User: The target is the sulfurtransferase DsrE: MKFAIALFCAAHAPSSRRALLFAQAALAGGHEIVRLFFYQDGVYSASNAIVAPQDEQDIARQWREFVSAHQLDSVVCIAAALRRGVLNQDEATRYQRSAVSLEAPWELSGLGQLHDAAQAADRLICFGGP

The starting binder is a nanobody: QVQLQESGGGLVQAGGSLRLSCTYSGQTSGIRVMGWFRQAPGKERETVATILTFIGVTQYADAVKGRFTISRDNAKDTVYLEMNSLKPEDTAVYYCASSDSGDLGGDFTNWGQGTQVTVSS

Predicted complex (target, then binder):
């Protein structure tokens, strides 16, 4: 089965951990993840500037490691990221900002990548959000 | 409780078009996904199209891709199905449904009464 997964909540929200566990189980079960898409507060999972408190799991790091280990197609919504101050080098340069908090493996792109993933997948599953 | 009301069904010639509407009311704040389903006589109900109401992401059954379009108007609490290039095999009762789950392929918990669409050859 082909899954697309969308995450709308920050790394420390319970739904982010549930999404990570689901994604891990899907690959362990022999399924495919065609795309991970991080939108709204989900874009914070890609920020290298967020520090987990000592007594909490570092879910953002776990996402980065998971995506890298499986070479997953992982997209952070560019509009949501810009609005939240999550910039890669190209966007920081483009908007004349000094802070860069987004790096590999995360790709900035538009909401069209989520629409495309929904067409390619058998199931789209969204975690967190309104 | 969520209440769903379909409208816009009818008789149309093959190749024609129809637009279905579904207005939802009641305790709608939990709705994450809206969908259109259909059931022809003697067949199981099948998914036609679904939409994530928050951001408008859609999924379609293969049989309707390119011909049908699901859309929503959140200001009017209404979901539409534009059906073009209709074929006799599109004849069915069409149902609107809602889900509180973020799974576009998951279970739907609230259903409308259905509206008949008949496509004559």
């Amino acid at each position: 089965m082909k899954f697309a997964i969308a995450l709308f909540c920050a790394a420390h929200a319970p739904s982010s951990r549930r999404a990570l566990l689901f994604a891990q189980a899907a690959l362990a079960g022999g399924h495919e993840i065609v795309r991970l898409f991080f939108y709204q507060d989900g874009v914070y999972s890609a920020s290298n500037a967020i520090v987990a408190p000592q007594d909490e799991q570092d879910i953002a790091r776990q996402w980065r490691e998971f995506v890298s280990a499986h070479q997953l197609d992982s997209v952070v919504c560019i509009a949501a990221a810009l609005r939240r101050g999550v910039l890669n080098q190209d966007e920081a340069t483009r908007y004349q900002r000094s802070a860069v908090s987004l790096e590999a493996p995360w790709e900035l792109s538009g909401l069209g990548q989520l629409h495309d993933a929904a067409q390619a997948a058998d199931r789209l599953i969204c975690f967190g959000g309104p | 409780q969520v209440q769903l009301q379909e409208s816009g069904g009818g008789l149309v010639q093959a190749g024609g078009s129809l637009r279905l509407s579904c207005t939802y009311s009641g305790q709608t704040s939990g709705i994450r996904v809206m969908g259109w389903f259909r059931q022809a006589p003697g067949k199981e109900r099948e998914t036609v199209a679904t939409i994530l109401t928050f951001i408008g992401v859609t999924q379609y059954a293969d049989a309707v891709k390119g011909r049908f379009t699901i859309s929503r108007d959140n200001a009017k609490d209404t979901v539409y199905l534009e059906m073009n290039s209709l074929k006799p095999e599109d004849t069915a009762v069409y149902y609107c449904a809602s889900s509180d789950s973020g799974d576009l392929g998951g279970d739907f918990t609230n259903w409308g009464q259905g509206t008949q669409v008949t496509v004559s050859s």

Where do they meet?

Model: The site spans the target's R123 to C126 strand, the helix from L111 to Q119, and a patch formed by F8, Y39, Q40 and the G128 to P130 tail. The binder's CDR3 pairs with the strand, CDR2 covers the helix and patch, and CDR1 reaches the tail. Numbering is sequential along each chain, not an antibody scheme. All structures and replacement effects are inferred from computational predictions, not measured.

User: Quick sanity check on L52R: gain, loss, or wash?

Model: A large predicted loss. This CDR2 leucine rests against target F8 and C126, and the arginine variant cannot be placed reliably. A charge probably suits that nonpolar spot poorly.

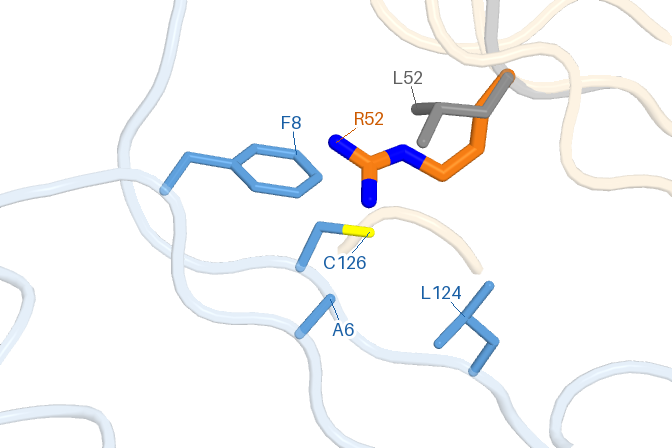
L52R overlaid on the incumbent's pose near target F8 and C126, with the old side chain gray, the new one orange and target residues blue. The close-ups each come from a single predicted structure, whose polar contacts are dashed; some don't hold up in repeat predictions, and the text doesn't count them.

User: If the incumbent, the best design so far, acquires T58L and Q59I, which way does binding move?

Model: Sharply downward, most likely. In CDR2, T58's backbone hydrogen-bonds to target Q119, and Q59 to the backbone of target A118. The variant has no dependable pose. Isoleucine cannot make glutamine's side-chain bond, though either replacement could be responsible.

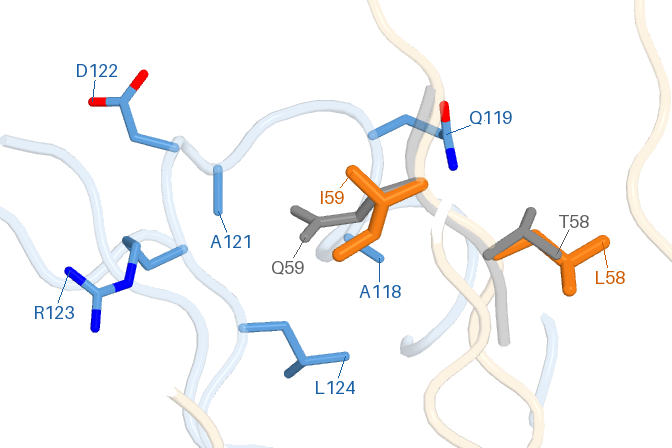
T58L and Q59I overlaid on the incumbent's pose near target A118 and Q119.

User: Does G105V weaken or strengthen the association?

Model: It is predicted to weaken it greatly. This CDR3 glycine only grazes target R123, yet valine leaves the docking uncertain. The loop may need glycine's small size or backbone freedom.

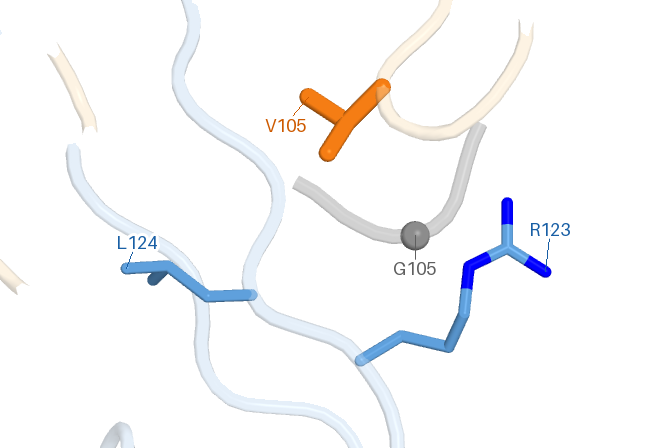
G105V overlaid on the incumbent's pose beside target R123 and L124.

User: Can you tell me whether G30S improves or worsens binding?

Model: Neither; it looks neutral in the prediction. This CDR1 position has no lasting target contact as glycine or serine. The starting design remains the incumbent.

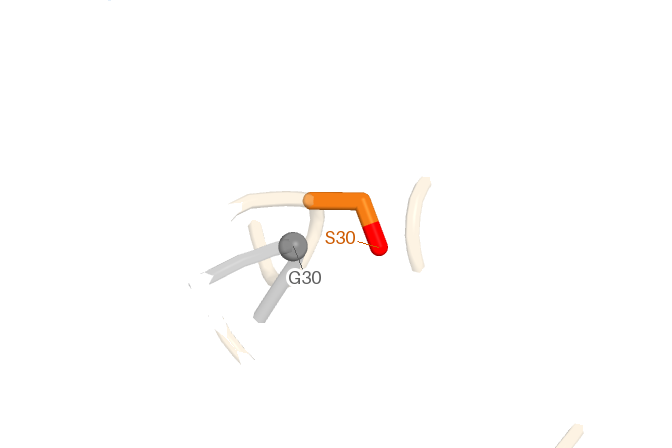
G30S, with no target residue close enough to draw.

User: Is L52V a gain, a loss, or a wash?

Model: A large computed loss, with no convincing pose. Valine stays nonpolar but may be too short to reach target F8 and C126. Together with the arginine result, this suggests that both shape and chemistry matter here.

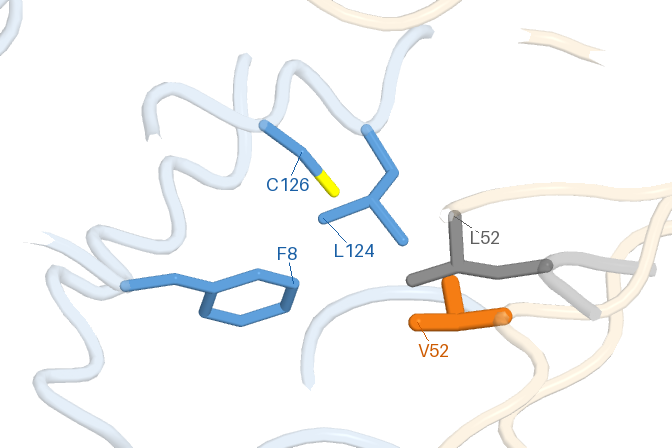
L52V beside target F8, L124 and C126.

User: Suppose the incumbent acquires R32F. Where does binding go?

Model: Far downward, the prediction says. In CDR1, R32 hydrogen-bonds to the backbone of target G128 and P130. Phenylalanine yields no reliable placement, perhaps because a rigid, uncharged ring suits the tail's backbone oxygens poorly.

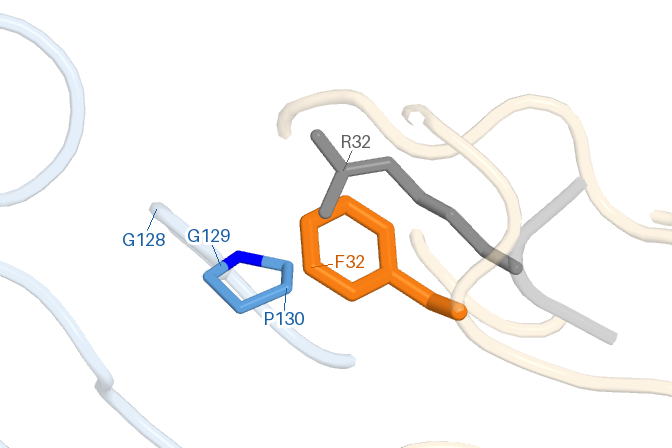
R32F beside target G128, G129 and P130.

User: Does the R32K variant weaken or strengthen the association?

Model: It strengthens the modelled association greatly and becomes the incumbent. Lysine gives up arginine's hydrogen bonds and merely brushes target G128, so the contacts do not explain the gain. A slimmer positive side chain may simply fit better beside the tail.

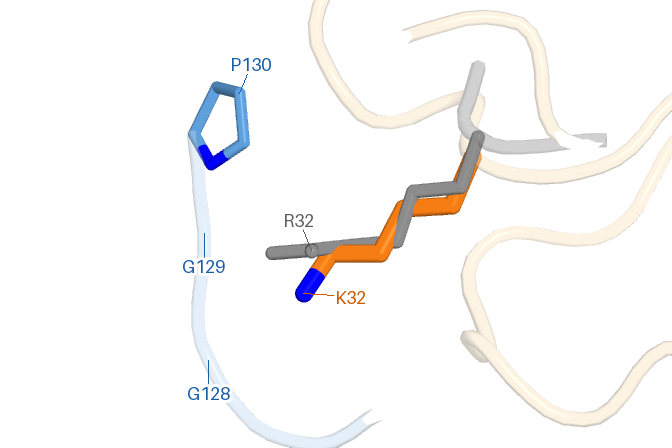
R32K beside target G128, G129 and P130.

User: Do T58N and L104T together improve or worsen binding?

Model: They worsen predicted binding. Both keep their backbone hydrogen bonds and add side-chain ones, N58 to target Q119 and CDR3's T104 to target L124. However, binder L52 shifts from target F8 to L124, and binder F54 leaves target Y39 and Q40. The lost packing may outweigh the new bonds.

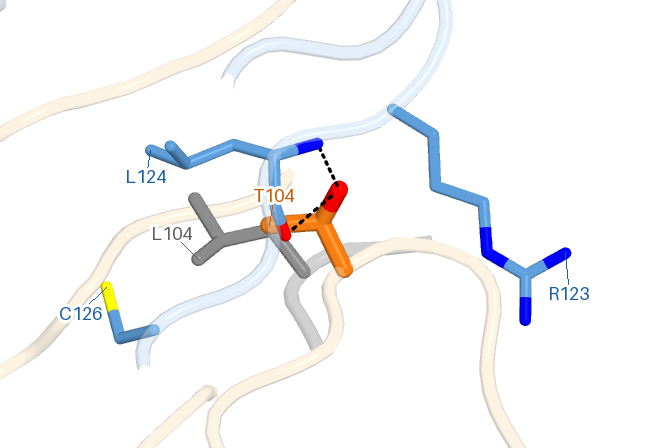
L104T beside target R123, L124 and C126.

User: Quick check on G102I: gain, loss, or wash?

Model: A large predicted loss. G102 in CDR3 pairs backbone to backbone with target C126. Isoleucine instead presses against target F8, C126 and G129, while binder L52 and F54 lose part of their packing. A side chain here seems to disrupt strand pairing and crowd CDR2.

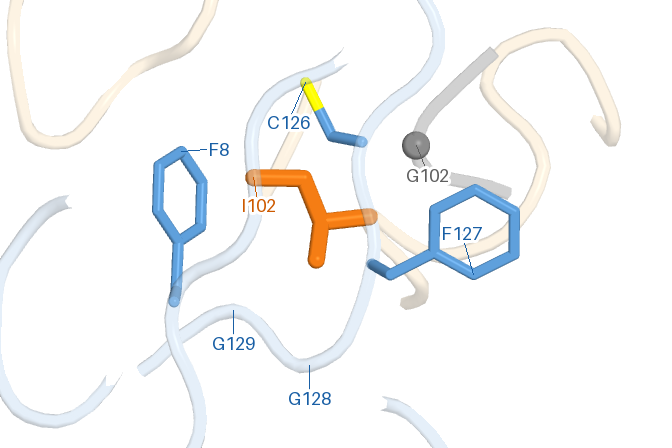
G102I among target F8, C126 and G129.

User: If the incumbent takes on V57Q and D103Y, which direction does binding move?

Model: Steeply downward, by prediction, with no trustworthy pose. CDR2's V57 nestles against target L114, H115 and L124, while CDR3's D103 forms a salt bridge with target R123 and touches I125. The pair makes a nonpolar contact polar and removes a charge, and either could hurt.

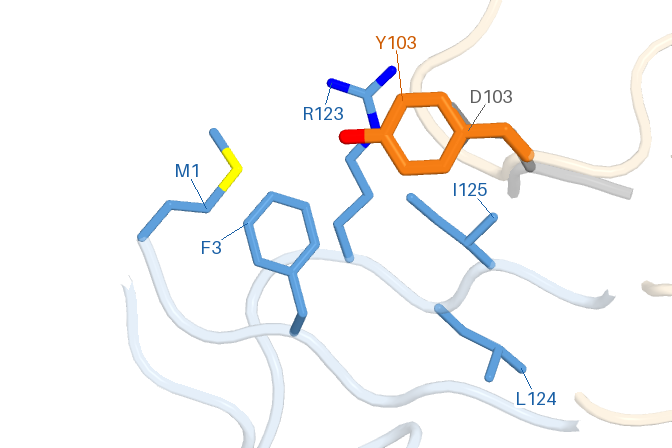
D103Y overlaid on the incumbent's pose near target R123 and I125.

User: Does L104M with G105W weaken or strengthen the association?

Model: It is expected to weaken it greatly. Methionine retains leucine's backbone bond and packing with target L124, and tryptophan leans on target R123, but binder I55 loses target F8. These modest changes do not readily explain so large a drop.

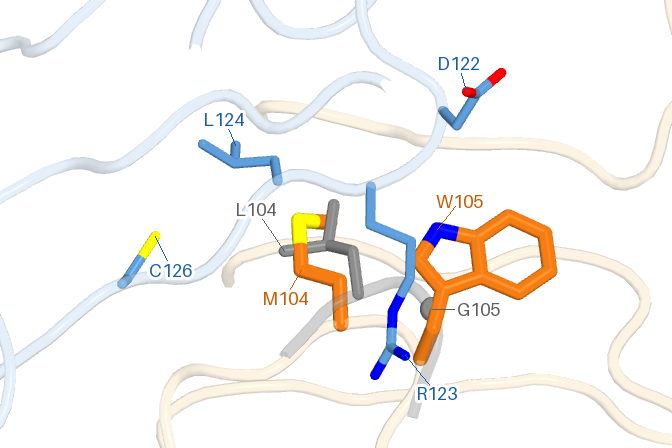
L104M and G105W beside target R123 and L124.

User: Can you tell me whether I55V with G105Y improves or worsens binding?

Model: It worsens computed binding severely, leaving the pose unresolved. I55 in CDR2 lies against target F8 and Y39, where valine offers less surface. Tyrosine also replaces a glycine that already looks sensitive, so valine's own effect is unknown.

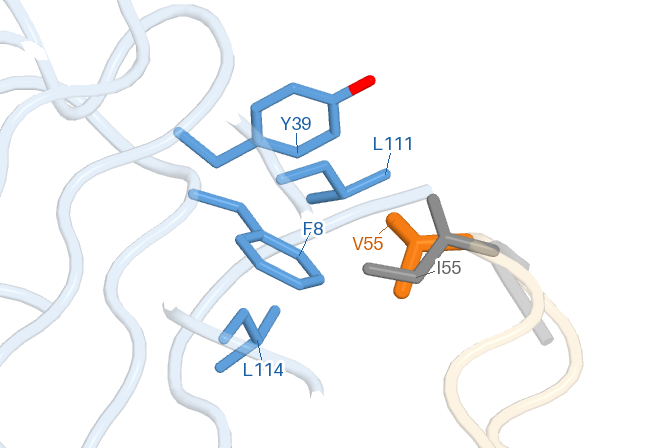
I55V near target F8, Y39, L111 and L114.

User: F54W plus D103E: gain, loss, or wash?

Model: A large predicted loss. CDR2's F54 fits among target F8, Y39, Q40 and P130, whereas tryptophan keeps only F8 and P130. Binder L52 and V57 also lose packing against the target strand. Glutamate preserves the salt bridge to target R123, which casts suspicion on the larger ring without isolating it.

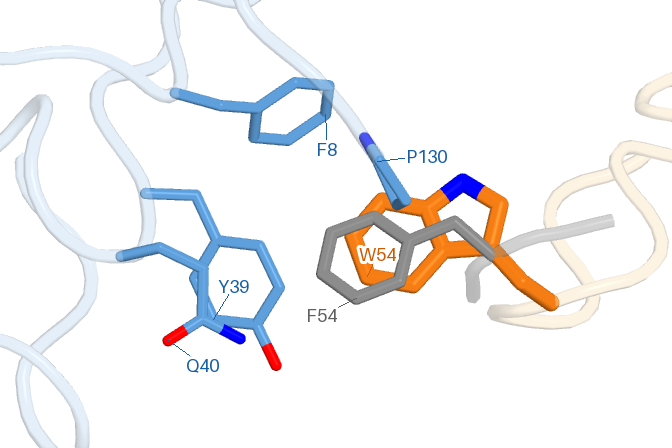
F54W among target F8, Y39, Q40 and P130.

User: With L104W and G106W added to the incumbent, where would binding move?

Model: Far downward, most likely, and no clear pose emerges. Binder L104 sits against target L124, while G106 only skims target R123. Two bulky rings may keep CDR3 from lying along the strand.

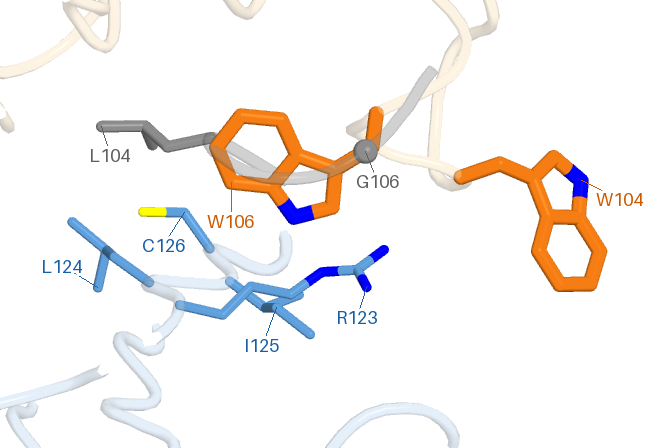
L104W and G106W overlaid on the incumbent's pose along target R123 to C126.

User: Does V57Q alone weaken or strengthen the association?

Model: It weakens the predicted association greatly, with no reliable docking. A longer, polar amide probably fits poorly where valine meets target L114, H115 and L124. This replacement could account for the earlier loss with D103Y, leaving that tyrosine's effect unknown.

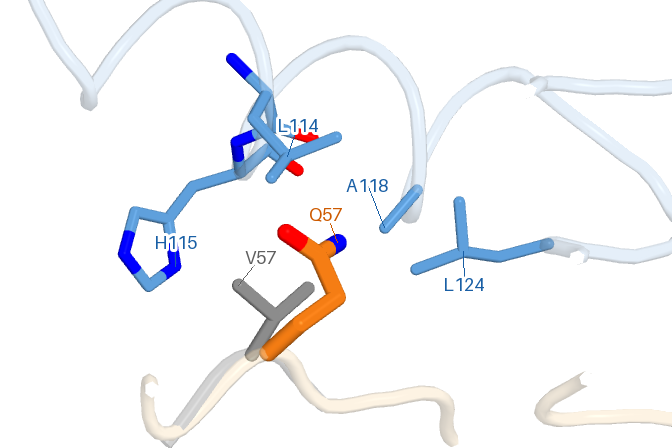
V57Q overlaid on the incumbent's pose near target L114, H115 and L124.

User: Do I55L and T109D improve or worsen binding?

Model: They improve predicted binding, and both join R32K in the incumbent. Leucine keeps isoleucine's contacts with target F8 and Y39, and binder K32 now settles against target P130. Position 109 in CDR3 has no persistent target contact before or after. Leucine's shape may suit the aromatic patch better, but aspartate could contribute indirectly.

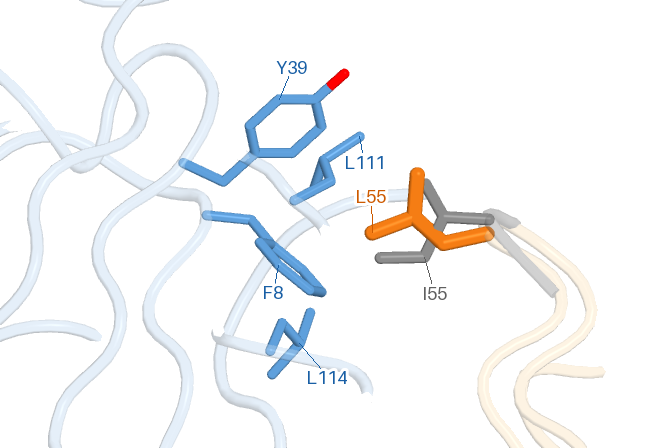
I55L near target F8, Y39, L111 and L114.

User: Quick sanity check on L104F: gain, loss, or wash?

Model: A large modelled loss, without a dependable pose. Leucine both hydrogen-bonds through its backbone to target L124 and rests against it. A rigid ring may not fit that arrangement, consistent with the loss in the variant carrying tryptophan here.

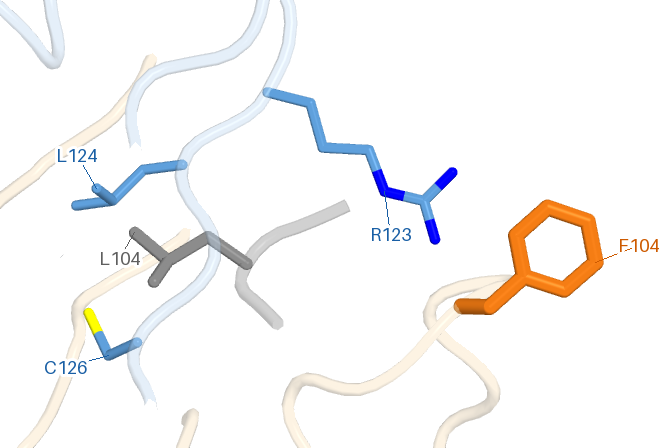
L104F overlaid on the incumbent's pose beside target R123, L124 and C126.

User: Which design comes out best overall?

Model: The one carrying R32K, I55L and T109D, which has a confidently modelled interface and is predicted to bind far better than the start.

Its sequence is: QVQLQESGGGLVQAGGSLRLSCTYSGQTSGIKVMGWFRQAPGKERETVATILTFLGVTQYADAVKGRFTISRDNAKDTVYLEMNSLKPEDTAVYYCASSDSGDLGGDFDNWGQGTQVTVSS

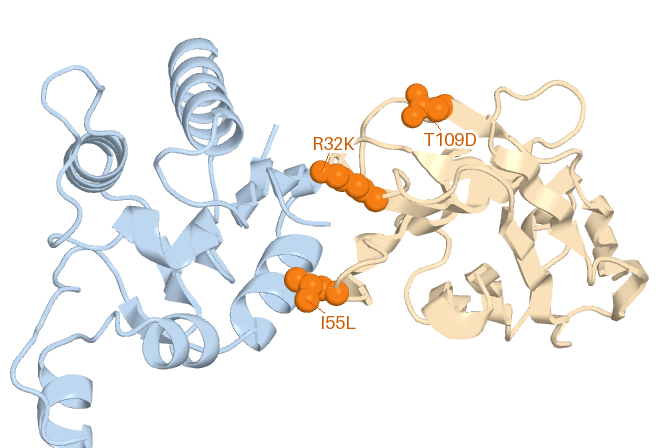
The final complex, with the target pale blue, the binder pale orange and the side chains that differ from the start as orange spheres.

User: What does this target want from a binder?

Model: The predictions favor closely fitted nonpolar side chains in CDR2: L52, F54 and L55 around target F8, and V57 between the target's helix and strand. Beside them, the binder's T58 backbone bonds to target Q119, and Q59 to the backbone of target A118, A121 and L124.

In CDR3 they favor backbone pairing, G102 with target C126 and L104 with target L124, while acidic D103 faces target R123. At binder position 32, near the target's tail, lysine is preferred over arginine and phenylalanine.

They argue against arginine or valine at binder position 52, glutamine at 57, an aromatic ring at 104, and bulky replacements for G102 or G105. Extra hydrogen bonds also appear to be a poor trade when packing against the target's F8 and Y39 patch is lost.